Reading a minibinder's interface with a DUF4265 protein

The target is a DUF4265 domain-containing protein from Burkholderiaceae, possibly just one domain of it. All structures and binding outcomes here are computed predictions, not laboratory measurements.

Target sequence: MVAVKHDDLSMAFDFVSCAAPMEHNAYVSLDTGKVYWTSDYNDTFDEEVPDDLETSDRYLAIPHKNELGLGRSLALQFVAQELPECRDQVEEFFRRQGAYARLKDLLERKGILELWYSFEADSAERALRQWCAESGLEILES

Starting binder: NNDEEREALQIILFIQVLRLARIIKILERLKEEVERAGSPDSPAIAAALAEAIDALRREAKRVFDQLQDLDSDDNQ

Here is the predicted structure of the unmutated complex.
């Protein structure tokens, strides 16, 4: 079982998830636990990047947050739980660009923005750990 | 127009994340070298490097939060 450093995985997951699916990619070596990043903006970011990242079964693609249910559905889950009277309003936010900015503004006015940050962070942490377990990866805690 | 300005800001922030990640990688390698050297000063230097790395990871988190505010494409 190969081990991956928690902080490397978490940062790579954020990198993959901060852009549209497939625009940013990151991979974990199943042999070494090393994490490799790729993007259209600077593909020389790591000049030691293997040339077979996408084709070899020895690398595992780090999923986008949407693959783990951490996008719109997570926000609506939080709202159903903590602010159900605003469910329709929040659903409307996600029909346009800038949904998270509007969501965060609303939650701040309601005094629960920090609760959302904790909920989001805890949910991402559980999903990543589950993904690692399903993928045969051990997480190294720092 | 606002769309063009938003997209330009997104690209700047993506590049900032890549720069932060590169610096973190360099500092992590330096920390490993200091730890391997094993001098009397190695623990203090490695601790300072760890603090710098942590600060850079927190800065990257802030940039990711800004990117989230600018992008709605992940909300299918």
């Amino acid at each position: 079982m190969v081990a991956v450093k928690h902080d490397d995985l978490s940062m790579a997951f954020d990198f993959v998830s901060c852009a549209a699916p497939m625009e940013h990619n990151a991979y974990v070596s199943l042999d070494t636990g090393k994490v490799y990043w790729t993007s259209d903006y600077n593909d020389t970011f790591d000049e030691e990047v293997p040339d077979d990242l996408e084709t070899s079964d020895r690398y595992l693609a780090i999923p986008h947050k949407n693959e783990l249910g951490l996008g719109r559905s997570l926000a609506l889950q939080f709202v159903a739980q903590e602010l159900p009277e605003c469910r329709d309003q929040v659903e409307e936010f996600f029909r346009r660009q800038g949904a998270y900015a509007r969501l965060k503004d609303l939650l701040e006015r309601k005094g629960i923005l920090e609760l959302w940050y904790s909920f989001e962070a805890d949910s991402a942490e559980r999903a990543l750990r589950q993904w690692c377990a399903e993928s045969g990866l051990e997480i190294l805690e720092s | 127009n606002n769309d063009e300005e938003r997209e330009a800001l997104q690209i700047i922030l993506f590049i900032q994340v890549l720069r932060l990640a590169r610096i973190i990688k360099i500092l992590e390698r330096l920390k490993e070298e200091v730890e391997r050297a094993g001098s009397p000063d190695s623990p203090a230097i490695a601790a300072a490097l760890a603090e710098a790395i942590d600060a850079l990871r927190r800065e990257a988190k802030r940039v990711f939060d800004q990117l989230q505010d600018l992008d709605s494409d992940d909300n299918q």

The 76-residue binder meets the target with two helices and a terminal loop. Its first helix rests against target Met11, Trp37, Tyr41 and Phe45. Its second runs past target Asp7, Asp8, Asp14, Phe15 and Cys18 toward Tyr100 and Lys104, and the loop reaches target Phe94 and Gln97.

Each step makes one replacement in the binder and is compared with the current lead, the best design so far.

1. Problem: Is predicted binding lower or higher after Asp69Tyr?

Solution: Much lower. Binder Asp69, in the second helix, packs against target Ala101 and forms a salt bridge with Lys104. Tyrosine instead touches target Tyr100 and hydrogen-bonds to Trp116, while binder Arg6 loses its bond to target Gln97. The new contacts apparently cannot make up for the missing charge pair. The starting design remains the current lead.

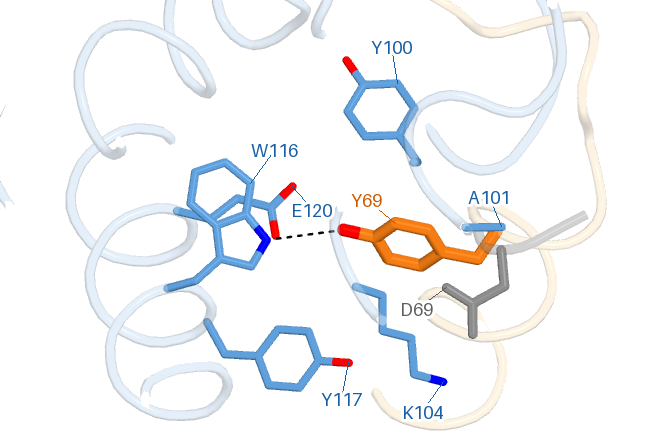
Asp69Tyr near target Tyr100, Lys104 and Trp116, with the old side chain gray, the new one orange and target residues blue. Dashes in these pictures mark polar contacts in a single prediction; the text goes by what most predictions agree on, which may be fewer bonds.

2. Problem: If Asn75Phe were made, would you expect a stronger or weaker binder?

Solution: Neither; the prediction is comparable to before. In the binder's terminal loop, asparagine lies against target Phe94, whereas phenylalanine lies against Pro21. Trading one contact for another seems to gain nothing, and Asn75 stays.

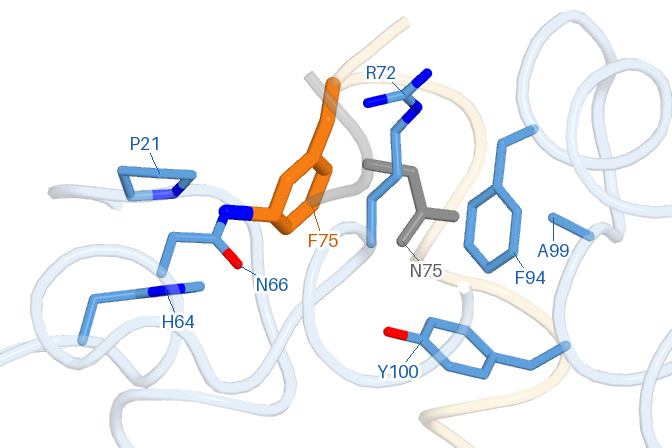
Asn75Phe with target Pro21 and Phe94.

3. Problem: Does Arg57Thr reduce the binder's predicted affinity?

Solution: Yes, it seems to decrease. From the second helix, binder Arg57 packs against target Asp7, hydrogen-bonds to its backbone and forms a salt bridge with Asp8. Short, neutral threonine only grazes target Met11. This acidic patch probably needs a long, positive partner, even though binder Asp65 picks up a salt bridge to target Lys104. Arg57 is retained.

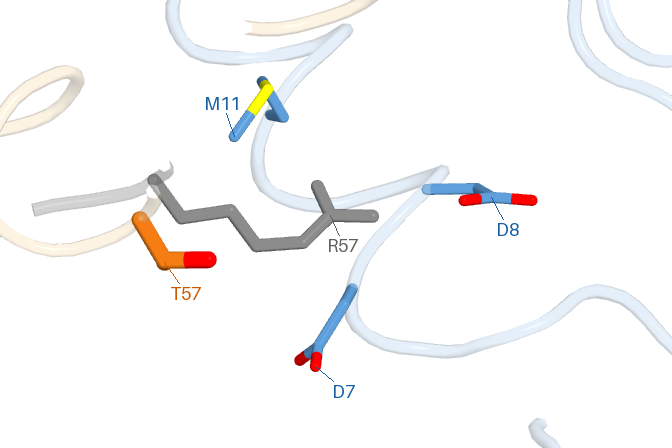
Arg57Thr with target Asp7, Asp8 and Met11.

4. Problem: What does Phe64Lys do to predicted affinity?

Solution: It reduces it sharply. Binder Phe64, in the second helix, lies across target Asp14, Phe15 and Cys18. With lysine there, the binder cannot be placed reliably, so no new contacts can be described. A flexible, charged chain is plausibly a poor substitute for a broad ring on this partly nonpolar surface. The replacement is dropped.

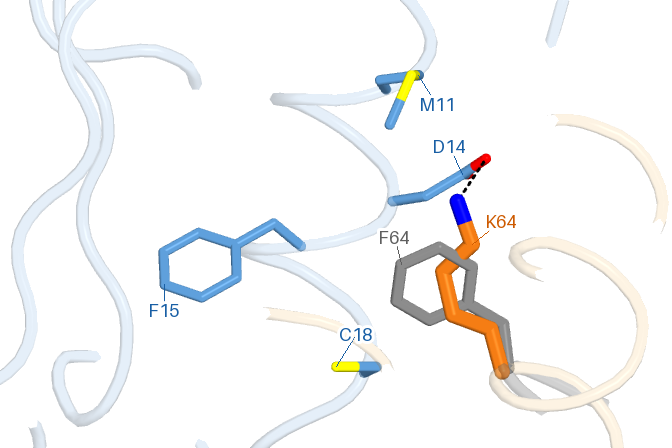
Phe64Lys with target Asp14, Phe15 and Cys18.

5. Problem: How would Arg22Lys change the modelled interaction?

Solution: It likely wouldn't change it. Binder Arg22, in the first helix, packs against target Phe45. Lysine keeps that contact and adds a salt bridge to target Asp43. The extra pair brings no evident benefit, perhaps because water competes well for surface charges. The current lead keeps arginine.

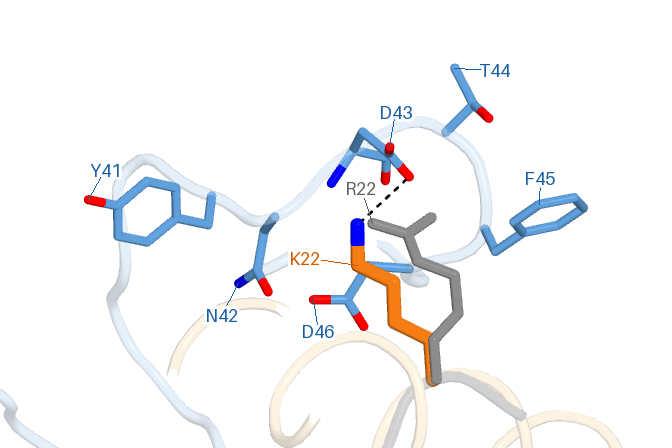
Arg22Lys with target Asp43 and Phe45.

6. Problem: Is Asp69Leu predicted to strengthen binding?

Solution: No, it probably weakens it. Leucine packs against target Tyr100, Ala101 and Lys104, but cannot form aspartate's salt bridge with that lysine. The binder also shifts, and its Arg6 lets go of target Gln97. As with tyrosine, packing appears not to replace the charge, so Asp69 stays.

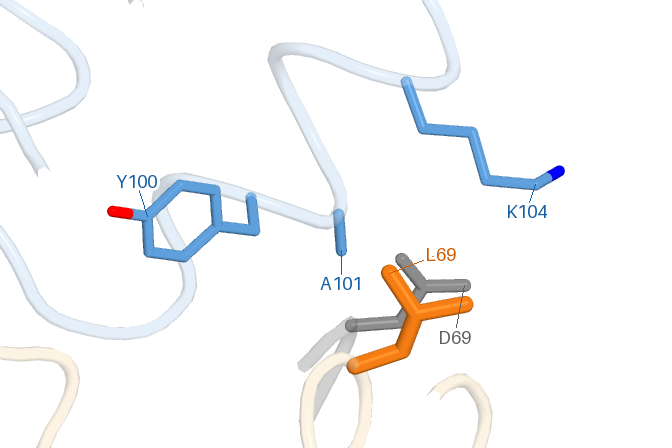
Asp69Leu with target Tyr100, Ala101 and Lys104.

7. Problem: Is computed binding lower or higher after Asp69Ala?

Solution: Far lower. Alanine makes no lasting contact with the target, and neighboring binder Gln68 loses its hydrogen bond to target Lys104 too. Aromatic, aliphatic and small side chains all fare worse here, which points to the negative charge they all lack. Leucine's packing may soften the loss. Aspartate is kept.

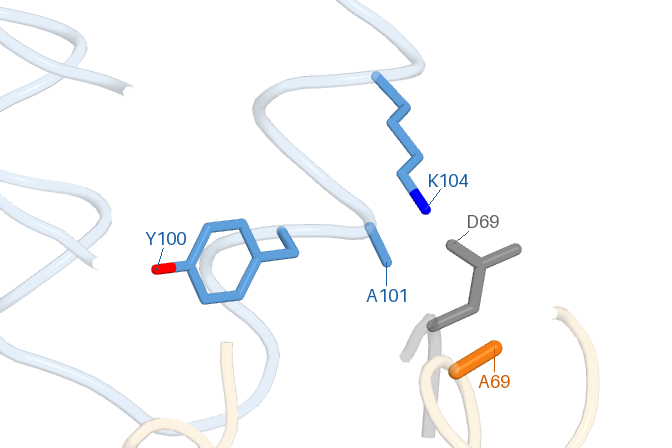
Asp69Ala with target Ala101 and Lys104.

8. Problem: With Ile24Arg, would you expect a stronger or weaker binder?

Solution: Neither; predicted strength is comparable. Binder Ile24, in the first helix, rests on target Met11. Arginine instead forms a salt bridge with target Asp8, while binder Arg57 loses both its own bridge to Asp8 and its bond to the Asp7 backbone. One arginine seems simply to take over from the other. The current lead is unchanged.

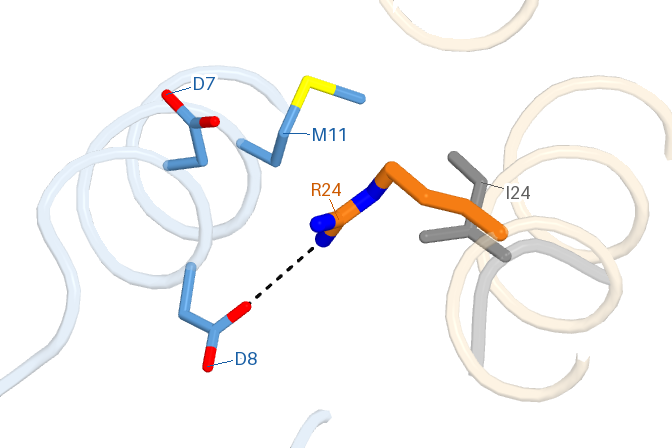
Ile24Arg with target Asp7, Asp8 and Met11.

9. Problem: Does Leu67Tyr reduce predicted affinity?

Solution: No, it seems steady. Binder Leu67, late in the second helix, touches target Cys18, and tyrosine extends that contact to Ala19 and His24. However, the binder shifts: its Phe14 leaves target Cys18 for Phe15 and Ser39, and its Gln68 trades target Lys104 for Lys65. Gains and losses may cancel, and leucine stays.

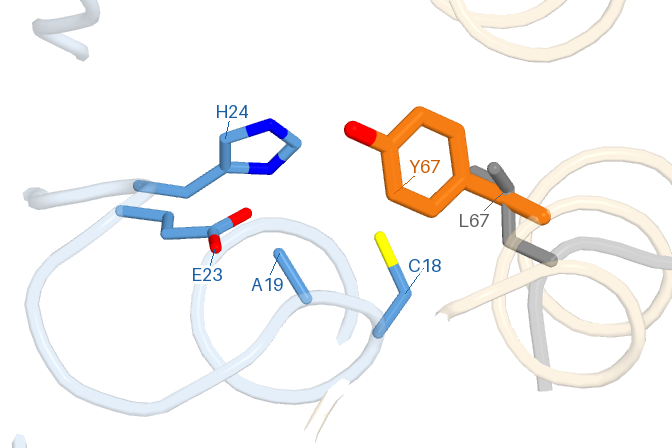
Leu67Tyr with target Cys18, Ala19 and His24.

10. Problem: What does Phe14Tyr do to computed affinity?

Solution: It raises it. Binder Phe14, in the first helix, packs against target Cys18, His24 and Tyr41. Tyrosine preserves these contacts and also reaches Ala19. Its hydroxyl makes no identified hydrogen bond, so a fuller fit is a plausible, though uncertain, explanation. The design with Tyr14 becomes the current lead.

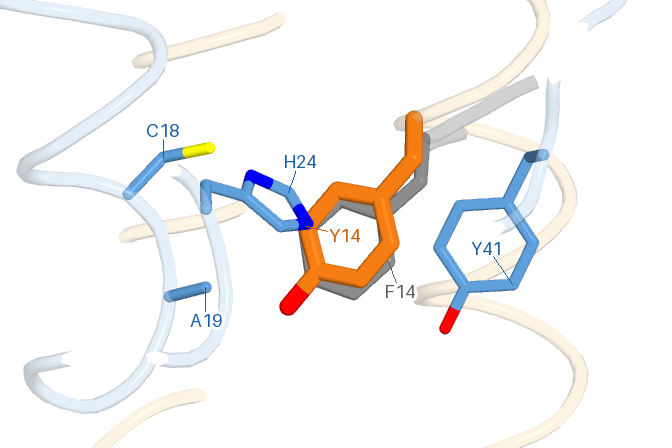
Phe14Tyr with target Cys18, Ala19, His24 and Tyr41.

11. Problem: How would Phe64Leu change the predicted interaction?

Solution: It would weaken it greatly. Leucine touches the same target residues as phenylalanine, Asp14, Phe15 and Cys18, so those partners alone do not explain the drop. Elsewhere, binder Tyr14 moves off target Cys18 and Ala19, and binder Gln68 loses its bond to target Lys104. Taken with the lysine result, this suggests that the ring's size and shape help seat the binder, and that hydrophobicity alone is insufficient. Phe64 remains.

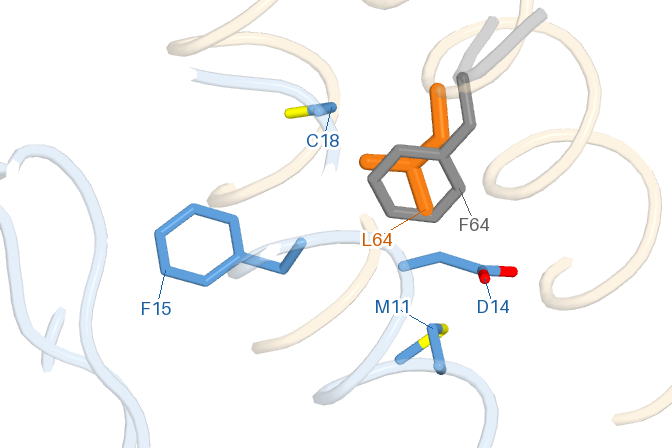
Phe64Leu with target Asp14, Phe15 and Cys18.

12. Problem: Is Arg29Lys expected to strengthen binding?

Solution: No, it is probably neutral. At this position in the binder's first helix, neither side chain holds a consistent contact with the target. With the positive charge conserved as well, little changes at the interface. Arginine stays.

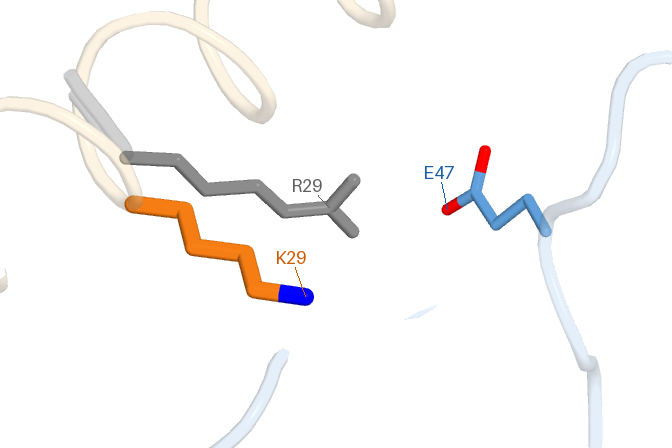
Arg29Lys with target Glu47.

13. Problem: Is predicted binding lower or higher after Ile15Leu?

Solution: Neither; it is essentially the same. From the binder's first helix, both side chains merely brush target Tyr41. So light a contact presumably cannot distinguish two nonpolar residues of equal size. Ile15 is retained.

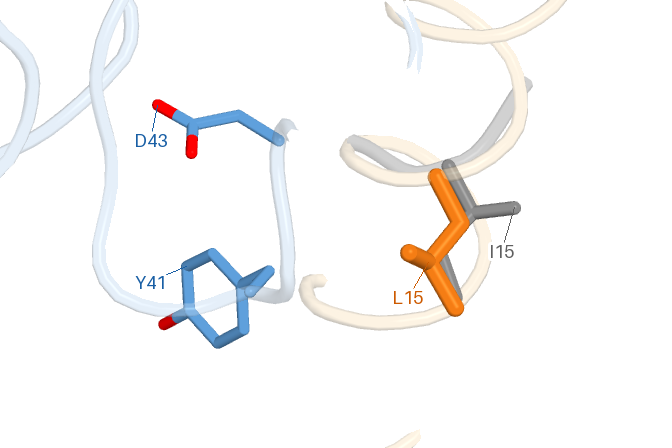
Ile15Leu with target Tyr41 and Asp43.

14. Problem: If Asp71Glu were made, would you expect a stronger or weaker binder?

Solution: Stronger, by prediction. Binder Asp71, in the terminal loop, only skims target Gly98 and Tyr100. Glutamate forms a salt bridge with target Lys65 and packs against Tyr100, and its backbone hydrogen-bonds to that of Gly98. Nearby, binder Asp73 gains contacts with target Arg96 and Gln97, although binder Ser72 leaves Gln97. The extra methylene probably brings the charge within reach of the lysine and helps settle the loop. Glu71 joins Tyr14 in the current lead.

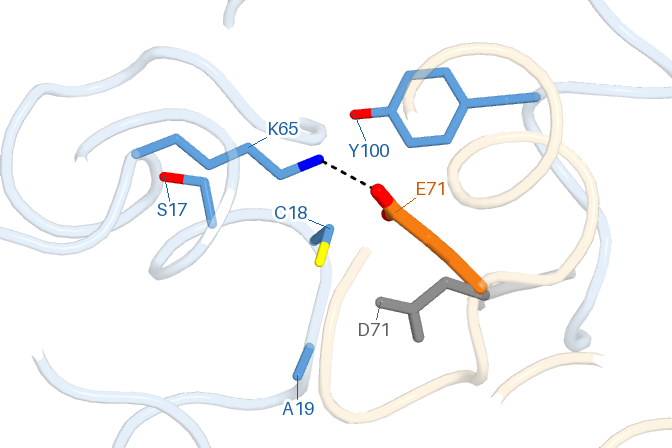
Asp71Glu with target Lys65 and Tyr100.

15. Problem: Does Gln68Val reduce computed affinity?

Solution: Yes, it seems to decrease. Binder Gln68, in the second helix, packs against target Tyr100 and hydrogen-bonds to Lys104 and Glu120. Valine touches target Tyr100 and Cys18, but its side chain can form neither bond. The binder shifts, and its Tyr14 leaves target Cys18 and Ala19. An amide that both donates and accepts hydrogen bonds seems better suited to these opposite charges, so glutamine stays.

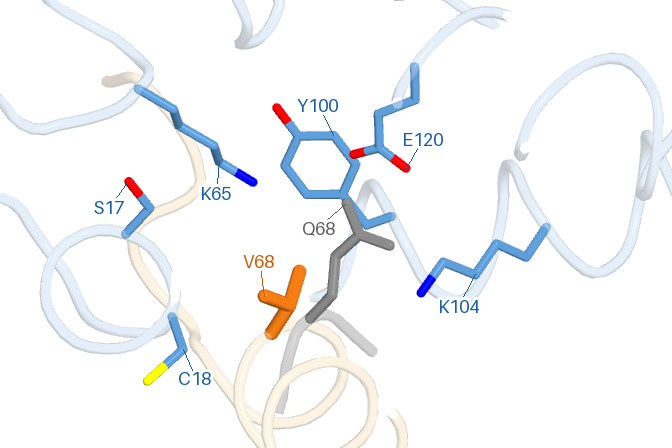
Gln68Val with target Cys18, Tyr100, Lys104 and Glu120.

16. Problem: What does Leu18Ala do to predicted affinity?

Solution: It reduces it substantially. In the current lead, binder Leu18 extends from the first helix to target Phe15, Trp37 and Asn42. Alanine touches only Phe45, and binder Tyr14 and Asn75 both lose contact with target Ala19. Shortening the side chain probably leaves a gap against the target's aromatic rings. Leu18 is kept.

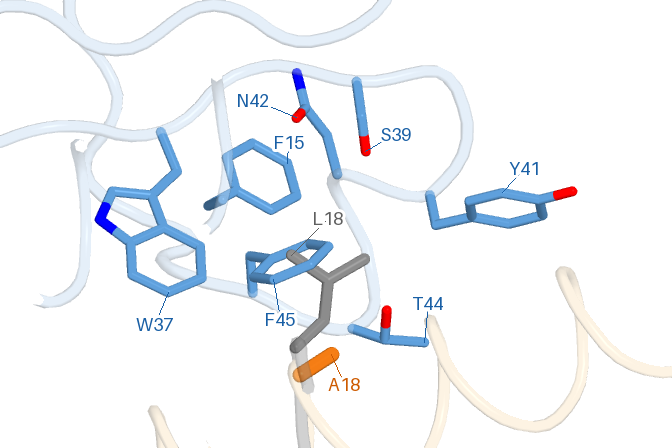
Leu18Ala with target Phe15, Trp37, Asn42 and Phe45.

The best design overall is Phe14Tyr + Asp71Glu. It is predicted to bind far better than the starting design, and its interface is modelled with confidence.

Final binder: NNDEEREALQIILYIQVLRLARIIKILERLKEEVERAGSPDSPAIAAALAEAIDALRREAKRVFDQLQDLESDDNQ

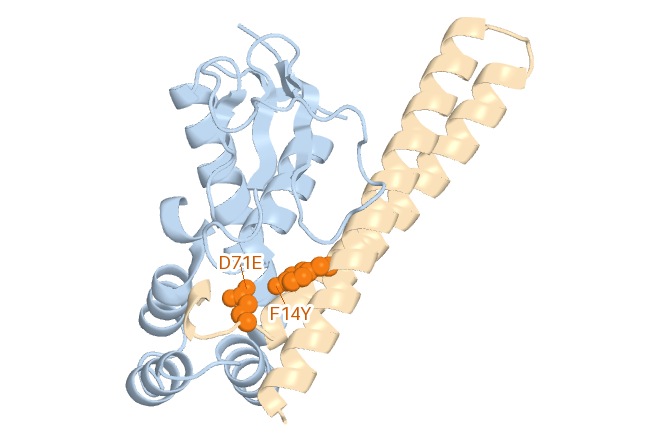
The final complex, with the target pale blue, the binder pale orange and the side chains that differ from the start as orange spheres.

For this target, the predictions favor a well-filled, largely nonpolar center. That means phenylalanine at binder position 64 against target Phe15 and Cys18, a bulky aliphatic residue such as leucine at 18 against target Phe15 and Trp37, and tyrosine at 14 among target Cys18, Ala19, His24 and Tyr41.

Around that center, they favor polar side chains of matching charge and reach: binder Arg57 for target Asp7 and Asp8, binder Gln68 for target Lys104 and Glu120, binder Asp69 for target Lys104, and binder Glu71 for target Lys65. Binder positions 15, 22, 24, 29, 67 and 75 tolerate the single alternative tried at each, without predicted gain.

The predictions argue against shrinking binder residues 18 or 64, placing lysine at 64, shortening and neutralizing 57, or trading the polar groups at 68 and 69 for nonpolar packing.